Interviewer: The target is a carboxypeptidase regulatory-like domain-containing protein from Flavobacteriales.

Target sequence: MSQNSCEPQYISNSRVYAEGNISSVERADIAVKLFADDILISETVTNRDGNFALGGPGTSGEKTLYFNRKIISFNTSNKDCSLSYDSLSIILPAKNTSYKFPQIVLEQ

Starting minibinder: SAIMEFEFDGETFIVTTEKVDEDDESALWAGKFEHKGKTYIFAHLVPKDEILSANVLSENGNPLKLIRNYRLLAQ

Folding the sequences together gives this model.
């Protein structure tokens, strides 16, 4: 109790990290965006092999991994990830700090 | 600790950040700064060797703005 430096109140909702691979024919230079509570917290583009990584500060709410194309399917070992109603996003429940999507198939 | 330079609200800031949350895959670094009488937090995520993103947060830790113009001055 002698120090308050061990309690960083301003980072109460932790962080989120997401990585994955777009396995579609068109896989390079695909924009990927990550939102927390409708705030864009990270953005990137896939490399030539379709790989991406992004992340930032989280909130207590769901995060949204947005693609500029409809998602046909995705695989993950993370529980409770789901496809948004318009199929443009993967919804990340606020239970984990790390999410991995080794195979994402996008509409061409 | 790290010394970060970034642009926010049309101004340039230099902020010292400290590691505030981590696991084996990534770490969040953060530091406070003042602007127009308000306290903010500059935060950047580092999975391995490179900064993956940088953000300004409210004093309460809520994301406010993604920062695209930043650089590491010293570590």
């Amino acid at each position: 109790m002698s120090q308050n430096s061990c309690e960083p109140q301003y980072i109460s909702n932790s962080r989120v990290y997401a990585e994955g691979n777009i396995s579609s024919v068109e896989r390079a230079d695909i924009a990927v965006k990550l939102f927390a509570d409708d705030i864009l917290i990270s953005e990137t583009v896939t490399n030539r092999d379709g790989n991406f990584a992004l992340g930032g500060p989280g909130t207590s709410g769901e995060k949204t991994l947005y693609f500029n194309r409809k998602i046909i399917s995705f695989n993950t070992s993370n529980k409770d990830c789901s496809l948004s109603y318009d199929s443009l996003s993967i919804i990340l429940p606020a239970k984990n700090t790390s999410y991995k999507f080794p195979q994402i198939v996008l509409e061409q | 600790s790290a010394i970060m330079e970034f642009e926010f609200d049309g101004e340039t800031f230099i902020v010292t950040t400290e590691k505030v949350d981590e696991d084996d895959e990534s770490a969040l670094w953060a530091g406070k700064f003042e602007h127009k009488g308000k306290t903010y937090i500059f935060a950047h995520l580092v999975p391995k060797d490179e900064i993956l993103s940088a953000n300004v947060l409210s004093e309460n830790g809520n994301p406010l703005k993604l920062i695209r113009n930043y650089r590491l001055l010293a570590q």

Designer: All the structures and binding effects discussed here are computed predictions, not measurements.

Interviewer: The first binder mutant combines D21W and N55W. What happens?

Designer: Predicted binding is greatly reduced, so the starting design remains the incumbent, the one to beat. Binder Asp21 on strand 2 originally forms a salt bridge with target Arg15, and Asn55 on strand 5 hydrogen-bonds to the backbone of target Ile41. Bulky tryptophans may disrupt both, but the mutant cannot be placed reliably, and neither mutation can be blamed alone.

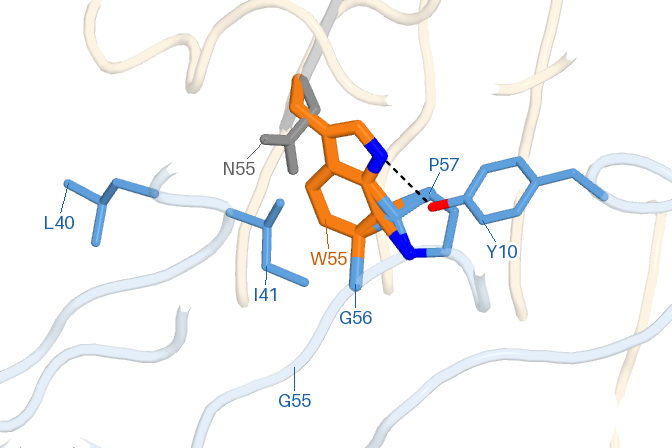
N55W is shown with target Tyr10, Ile41 and Pro57, with the old side chain gray, the new one orange and target residues blue. Here and below, any dashes link polar atoms that lie close in one sampled model; the text follows the consensus of the predictions, so the two can differ.

Interviewer: What about L52F with P63I?

Designer: The modelled interaction gets weaker. On binder strand 5, Phe52 meets target Tyr17, Ala53 and Leu54, just as leucine does. In a binder loop, Ile63 keeps target Ile39 and Ile41 but trades Thr59 for Pro57 and Gly58. These contacts reveal no clear cause.

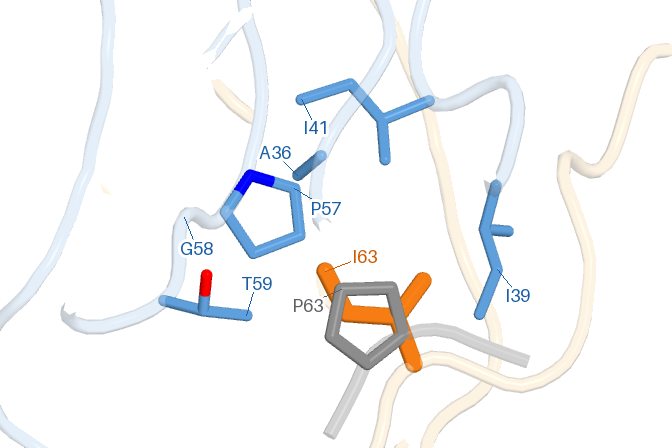
P63I is shown with target Ile39, Ile41, Pro57, Gly58 and Thr59.

Interviewer: And K65V?

Designer: Predicted binding is essentially unchanged, so the mutation is not kept. Lys65 on binder strand 6 only grazes target Ile39, and valine makes no lasting contact, so little seems at stake.

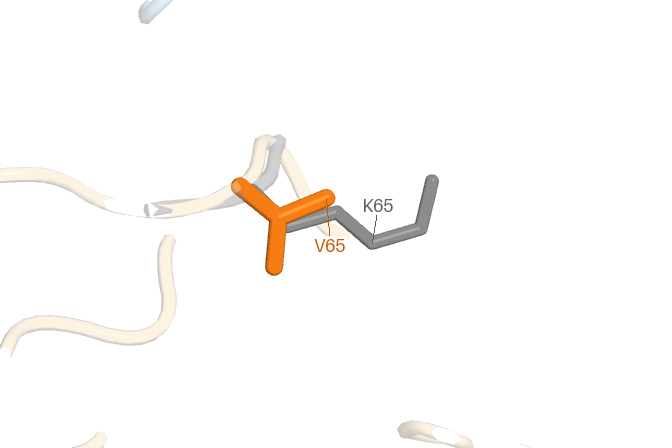
K65V is shown with no target residue near enough to draw.

Interviewer: How does D23F with P63A fare?

Designer: The pair is predicted to weaken binding sharply. Phenylalanine removes the charge that pairs Asp23, on binder strand 2, with target Arg15. Alanine removes the proline ring that rests against target Ile39, Ile41 and Thr59. Either loss could matter, but the mutant's placement is too uncertain to read new contacts.

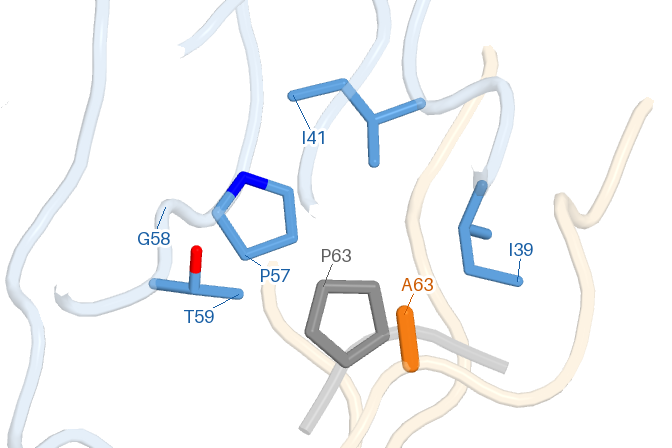
P63A, laid onto the earlier design's pose, is shown with target Ile39, Ile41 and Thr59.

Interviewer: What does E59M do?

Designer: The modelled interaction gets much weaker. Binder loop residue Glu59 only brushes target Tyr10, and methionine finds no steady partner, yet the binder shifts. It gains contacts with target Tyr17 and Gly56, while binder Leu52 leaves Tyr17, and binder Ser53 loses target Ser42 and its hydrogen bond to the Gly55 backbone. That displacement may be the cost.

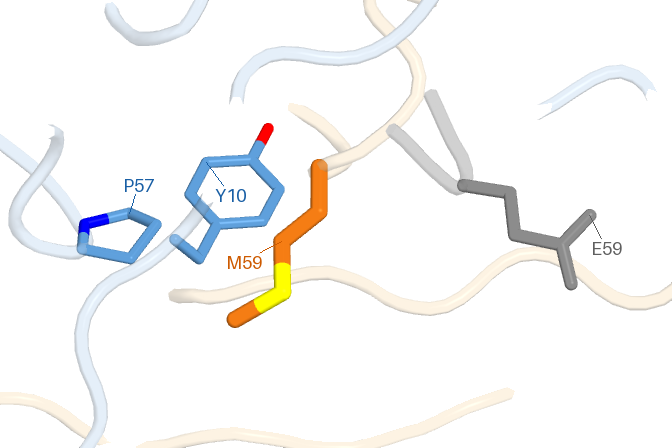
E59M is shown with target Tyr10 and Pro57, with the old binder laid onto the new pose.

Interviewer: And R68K?

Designer: Predicted binding stays about level. From this binder loop, either residue forms a salt bridge with target Glu43, suggesting that either positive side chain serves. Binder Val20 also picks up target Tyr10, but the incumbent stands.

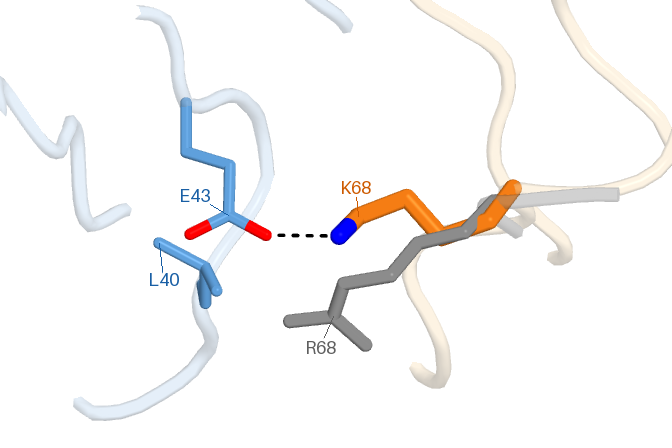
R68K is shown with target Leu40 and Glu43.

Interviewer: What comes of P63Y?

Designer: It is predicted to weaken binding. Tyrosine keeps proline's partners, adds target Ala36, Pro57 and Lys63, and hydrogen-bonds to target Pro57 and Thr59. The richer contacts do not explain the decline. Perhaps proline's restricted backbone holds the binder loop in a useful shape.

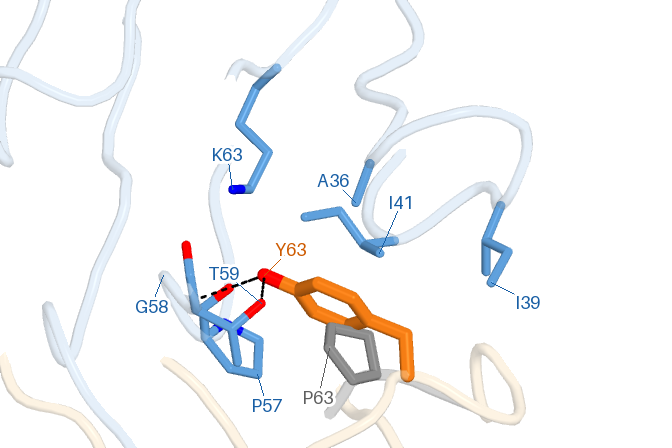
P63Y is shown with target Ala36, Ile39, Ile41, Pro57, Thr59 and Lys63.

Interviewer: How about E59I?

Designer: Predicted binding is reduced. Isoleucine loses glutamate's faint touch on target Tyr10, and the binder shifts again. It gains contacts with target Tyr17 and Gly56, while its strand 5 loses packing against target Tyr17, Leu54 and Ser42. A hydrophobic residue may suit this loop poorly, though local contacts do not show why.

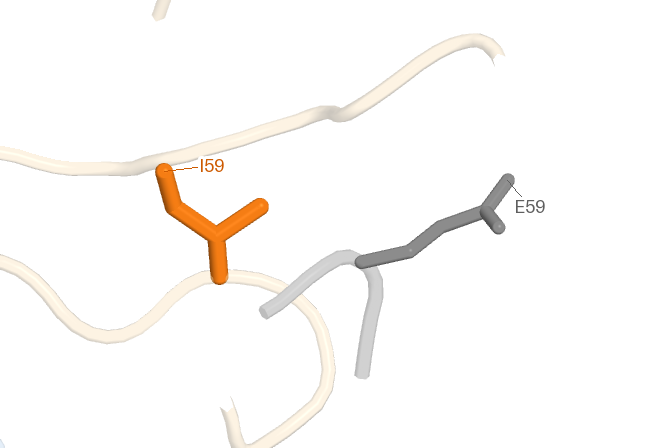
E59I is shown with the old binder laid onto the new pose and no target residue near enough to draw.

Interviewer: What happens with D21T and I41M together?

Designer: The modelled interaction is about as strong as before, and neither is kept. Binder Thr21 gives up the salt bridge but lies against target Arg15 and hydrogen-bonds to the backbone of target Ser12, possibly compensating. On binder strand 4, Met41 contacts target Ile11 in place of Tyr10.

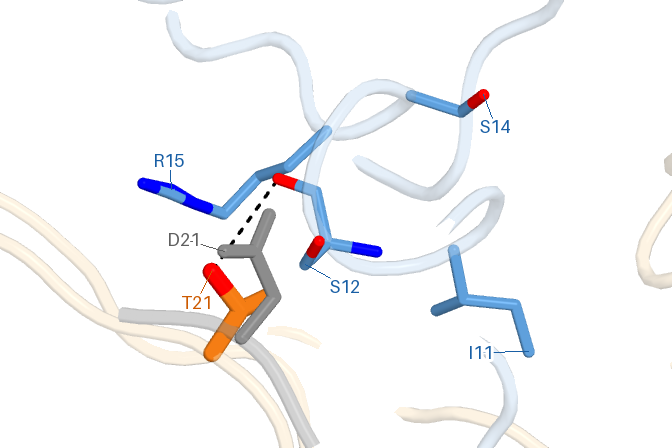
D21T is shown with target Ile11, Ser12, Ser14 and Arg15.

Interviewer: And L45F with S58D?

Designer: Predicted binding is greatly improved, and this mutant becomes the incumbent. Phe45 on binder strand 4 keeps leucine's contacts with target Arg15, Gly55 and Gly56 and also reaches Tyr17. A flat ring plausibly suits a surface where glycines leave the backbone exposed. Binder Asp21 and Ser26 add contacts with target Arg15, as does binder Val20 with target Tyr10. Binder loop position 58 has no steady partner before or after, but an indirect contribution remains possible.

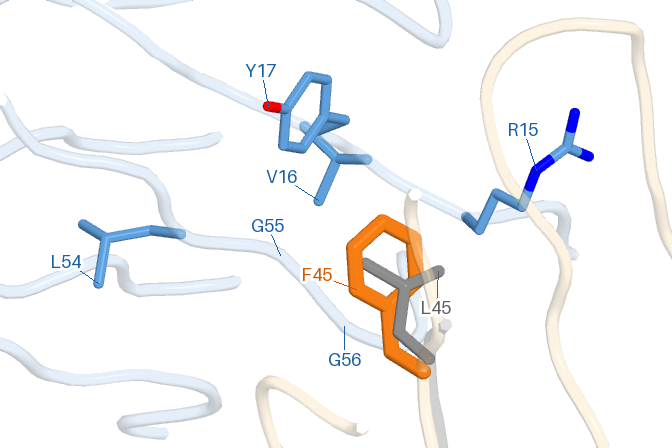
L45F is shown with target Arg15, Tyr17, Gly55 and Gly56.

Interviewer: From that incumbent, what do S26T and L52A do?

Designer: They leave predicted binding about the same and are not adopted. Thr26 on binder strand 3 retains a hydrogen bond to target Arg15 and adds packing against Tyr17. Binder Ala52 loses target Ala53 and Leu54, and a few contacts elsewhere disappear. The effects may cancel, or both may be small.

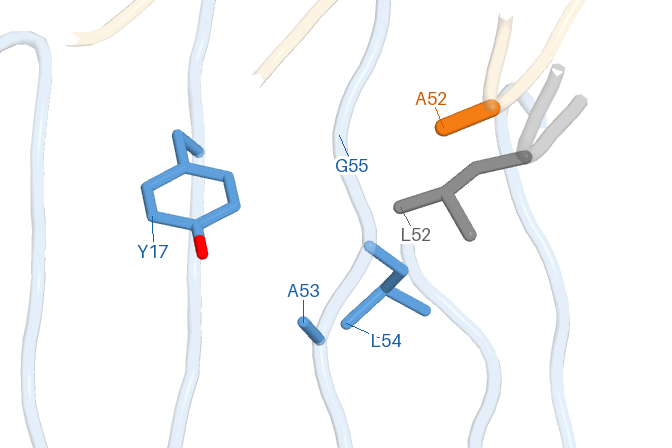
L52A is shown with target Tyr17, Ala53 and Leu54.

Interviewer: How does P63Y fare in this background?

Designer: The modelled interaction gets far weaker. Tyrosine covers proline's partners, adds target Ala36 and hydrogen-bonds to the target backbone at Pro57 and Thr59. However, binder Ser26 loses its backbone hydrogen bond to target Arg15, and binder Asn62 its bond to target Asn13. Accommodating tyrosine may disturb the wider fit.

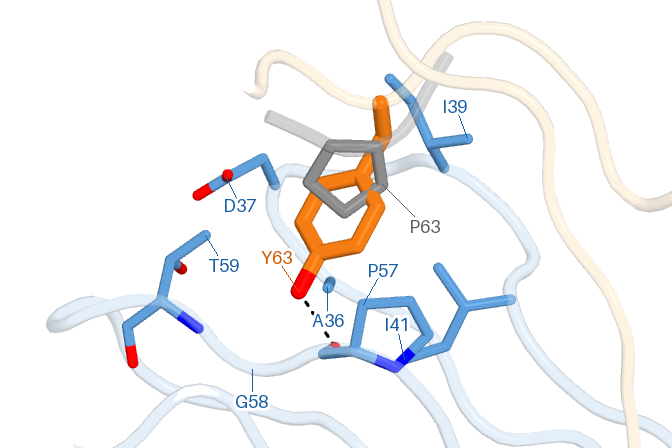
P63Y is shown with target Ala36, Ile39, Ile41, Pro57 and Thr59.

Interviewer: What about F45W?

Designer: It is predicted to weaken binding severely. Tryptophan keeps target Arg15, Gly55 and Gly56 but exchanges Tyr17 for Pro57. The binder moves, and its Ser26 loses its hydrogen bonds to target Arg15. The larger ring system seems too big to fit without displacing the binder.

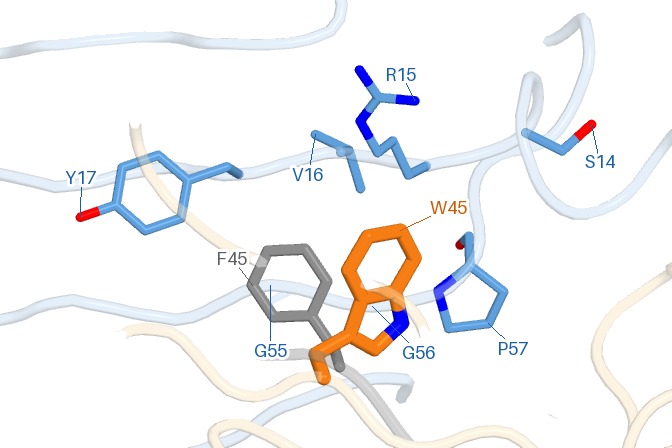
F45W is shown with target Arg15, Tyr17, Gly55, Gly56 and Pro57.

Interviewer: And P47H?

Designer: This mutation is predicted to strengthen binding, so it joins L45F and S58D in the incumbent. Pro47 on binder strand 4 simply rests against target Tyr17, whereas histidine both packs there and forms a hydrogen bond. A polar ring plausibly suits tyrosine, which is itself aromatic and polar. The gain comes although binder Glu25 loses its links to target Ser98 and Lys100, and binder Ser26 its backbone bond to target Arg15.

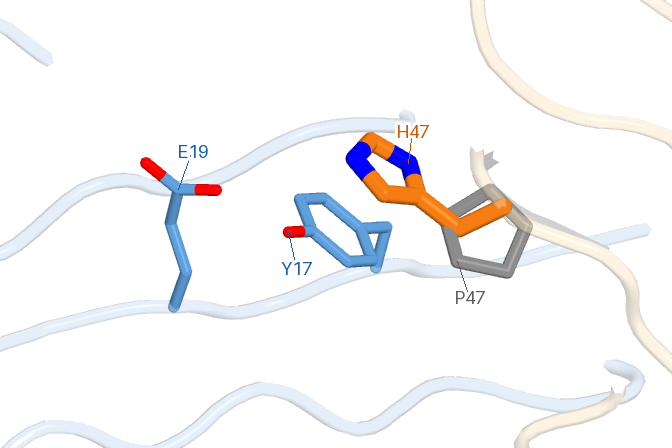
P47H is shown with target Tyr17 and Glu19.

Interviewer: What follows from L28I with F45L?

Designer: Predicted binding is roughly unchanged, and the incumbent stays. Returning to leucine costs binder position 45 its contact with target Tyr17, but binder Glu25 picks that residue up. Ile28 on binder strand 3 keeps target Pro57 and adds Tyr10 and Arg15. These gains may compensate, or phenylalanine may matter less than its contacts suggest.

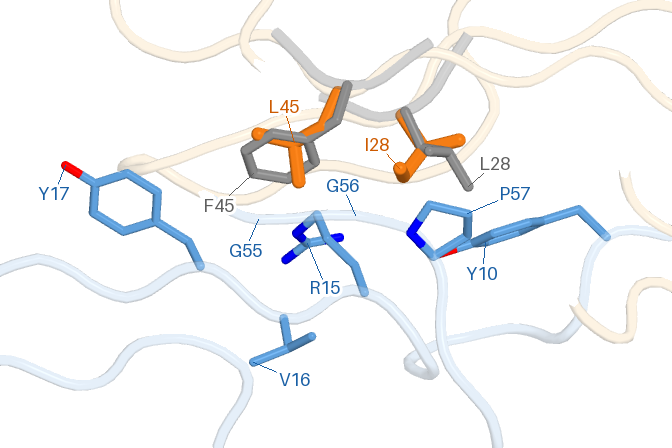
F45L and L28I are shown with target Tyr10, Arg15, Tyr17 and Pro57.

Interviewer: How about I41V with S53A?

Designer: The modelled interaction holds steady, and neither is carried forward. Binder Val41 loses only a glancing contact with target Tyr10. Binder Ala53 still meets target Ser42 but lacks serine's hydrogen bond to the target's Gly55 backbone, so that bond appears dispensable here.

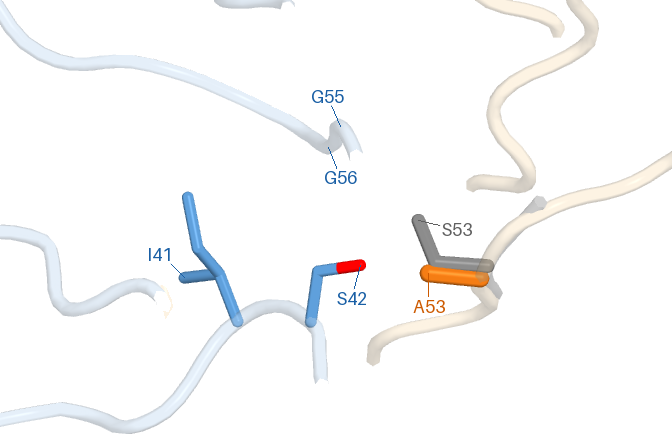
S53A is shown with target Ser42 and Gly55.

Interviewer: What does D23N do?

Designer: There is no real change in predicted binding, so aspartate stays. Neutral asparagine still lies against target Arg15, although the salt bridge goes, as does binder Ser26's hydrogen bond to that arginine. The charge seems optional, perhaps because binder Asp21 supplies another nearby.

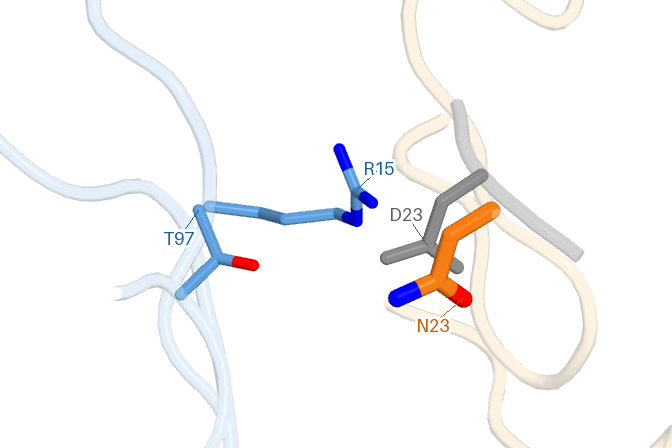
D23N is shown with target Arg15 and Thr97.

Interviewer: And P63F?

Designer: Predicted binding is reduced. Phenylalanine adds target Ala36, Pro57 and Gly58 to proline's partners, and contacts appear elsewhere, but binder Leu57 loses target Pro57. As with tyrosine, the extra surface may not repay the loss of proline's shape.

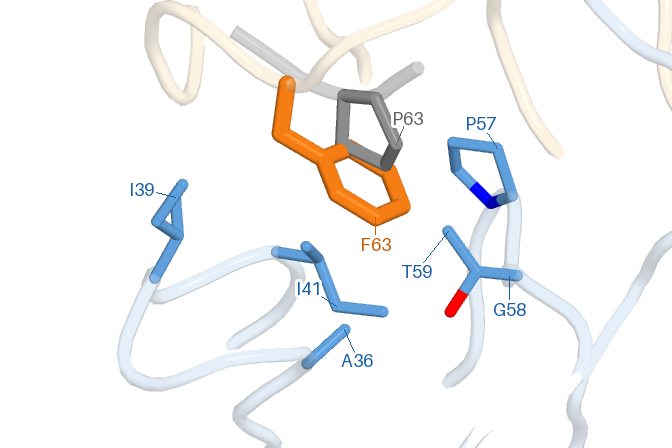
P63F is shown with target Ala36, Ile39, Ile41, Pro57, Gly58 and Thr59.

Interviewer: Which design comes out best overall?

Designer: The one carrying L45F, P47H and S58D, whose predicted binding is greatly improved over the start.

Its sequence is: SAIMEFEFDGETFIVTTEKVDEDDESALWAGKFEHKGKTYIFAHFVHKDEILSANVLDENGNPLKLIRNYRLLAQ

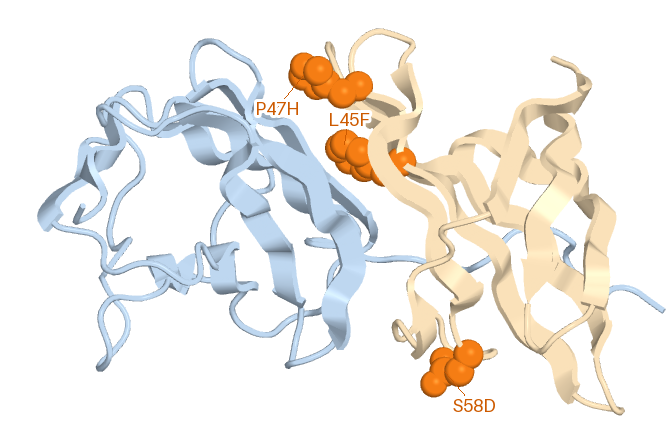
The whole final complex is shown with the target pale blue, the binder pale orange and the side chains changed by L45F, P47H and S58D as orange spheres.

Interviewer: So what does this target want from a binder?

Designer: The predictions favor covering target Arg15, Tyr17, Gly55 and Gly56 from binder strand 4. That means a hydrogen-bonding histidine at 47, the only gain isolated by a single mutation, and a hydrophobic residue smaller than tryptophan at 45. Binder Phe45 shares its credit with Asp58, and leucine serves about as well alongside Ile28.

They also favor proline at binder position 63, against target Ile39 and Ile41. Every mutant replacing it fares worse, even with added contacts. Around target Arg15, small polar or acidic residues suit binder positions 21, 23 and 26, though individual salt bridges can be spared. Either arginine or lysine at binder position 68 pairs with target Glu43. Binder Leu52, Asn55 and Leu66 extend the interface along the target's strands, but their separate worth is untested.

The predictions argue against the mutants that put bulky aromatics at polar binder positions 21, 23 and 55, though these come only in pairs of mutations. They also disfavor hydrophobic replacements for binder Glu59, which shift the whole binder despite hardly reaching the target.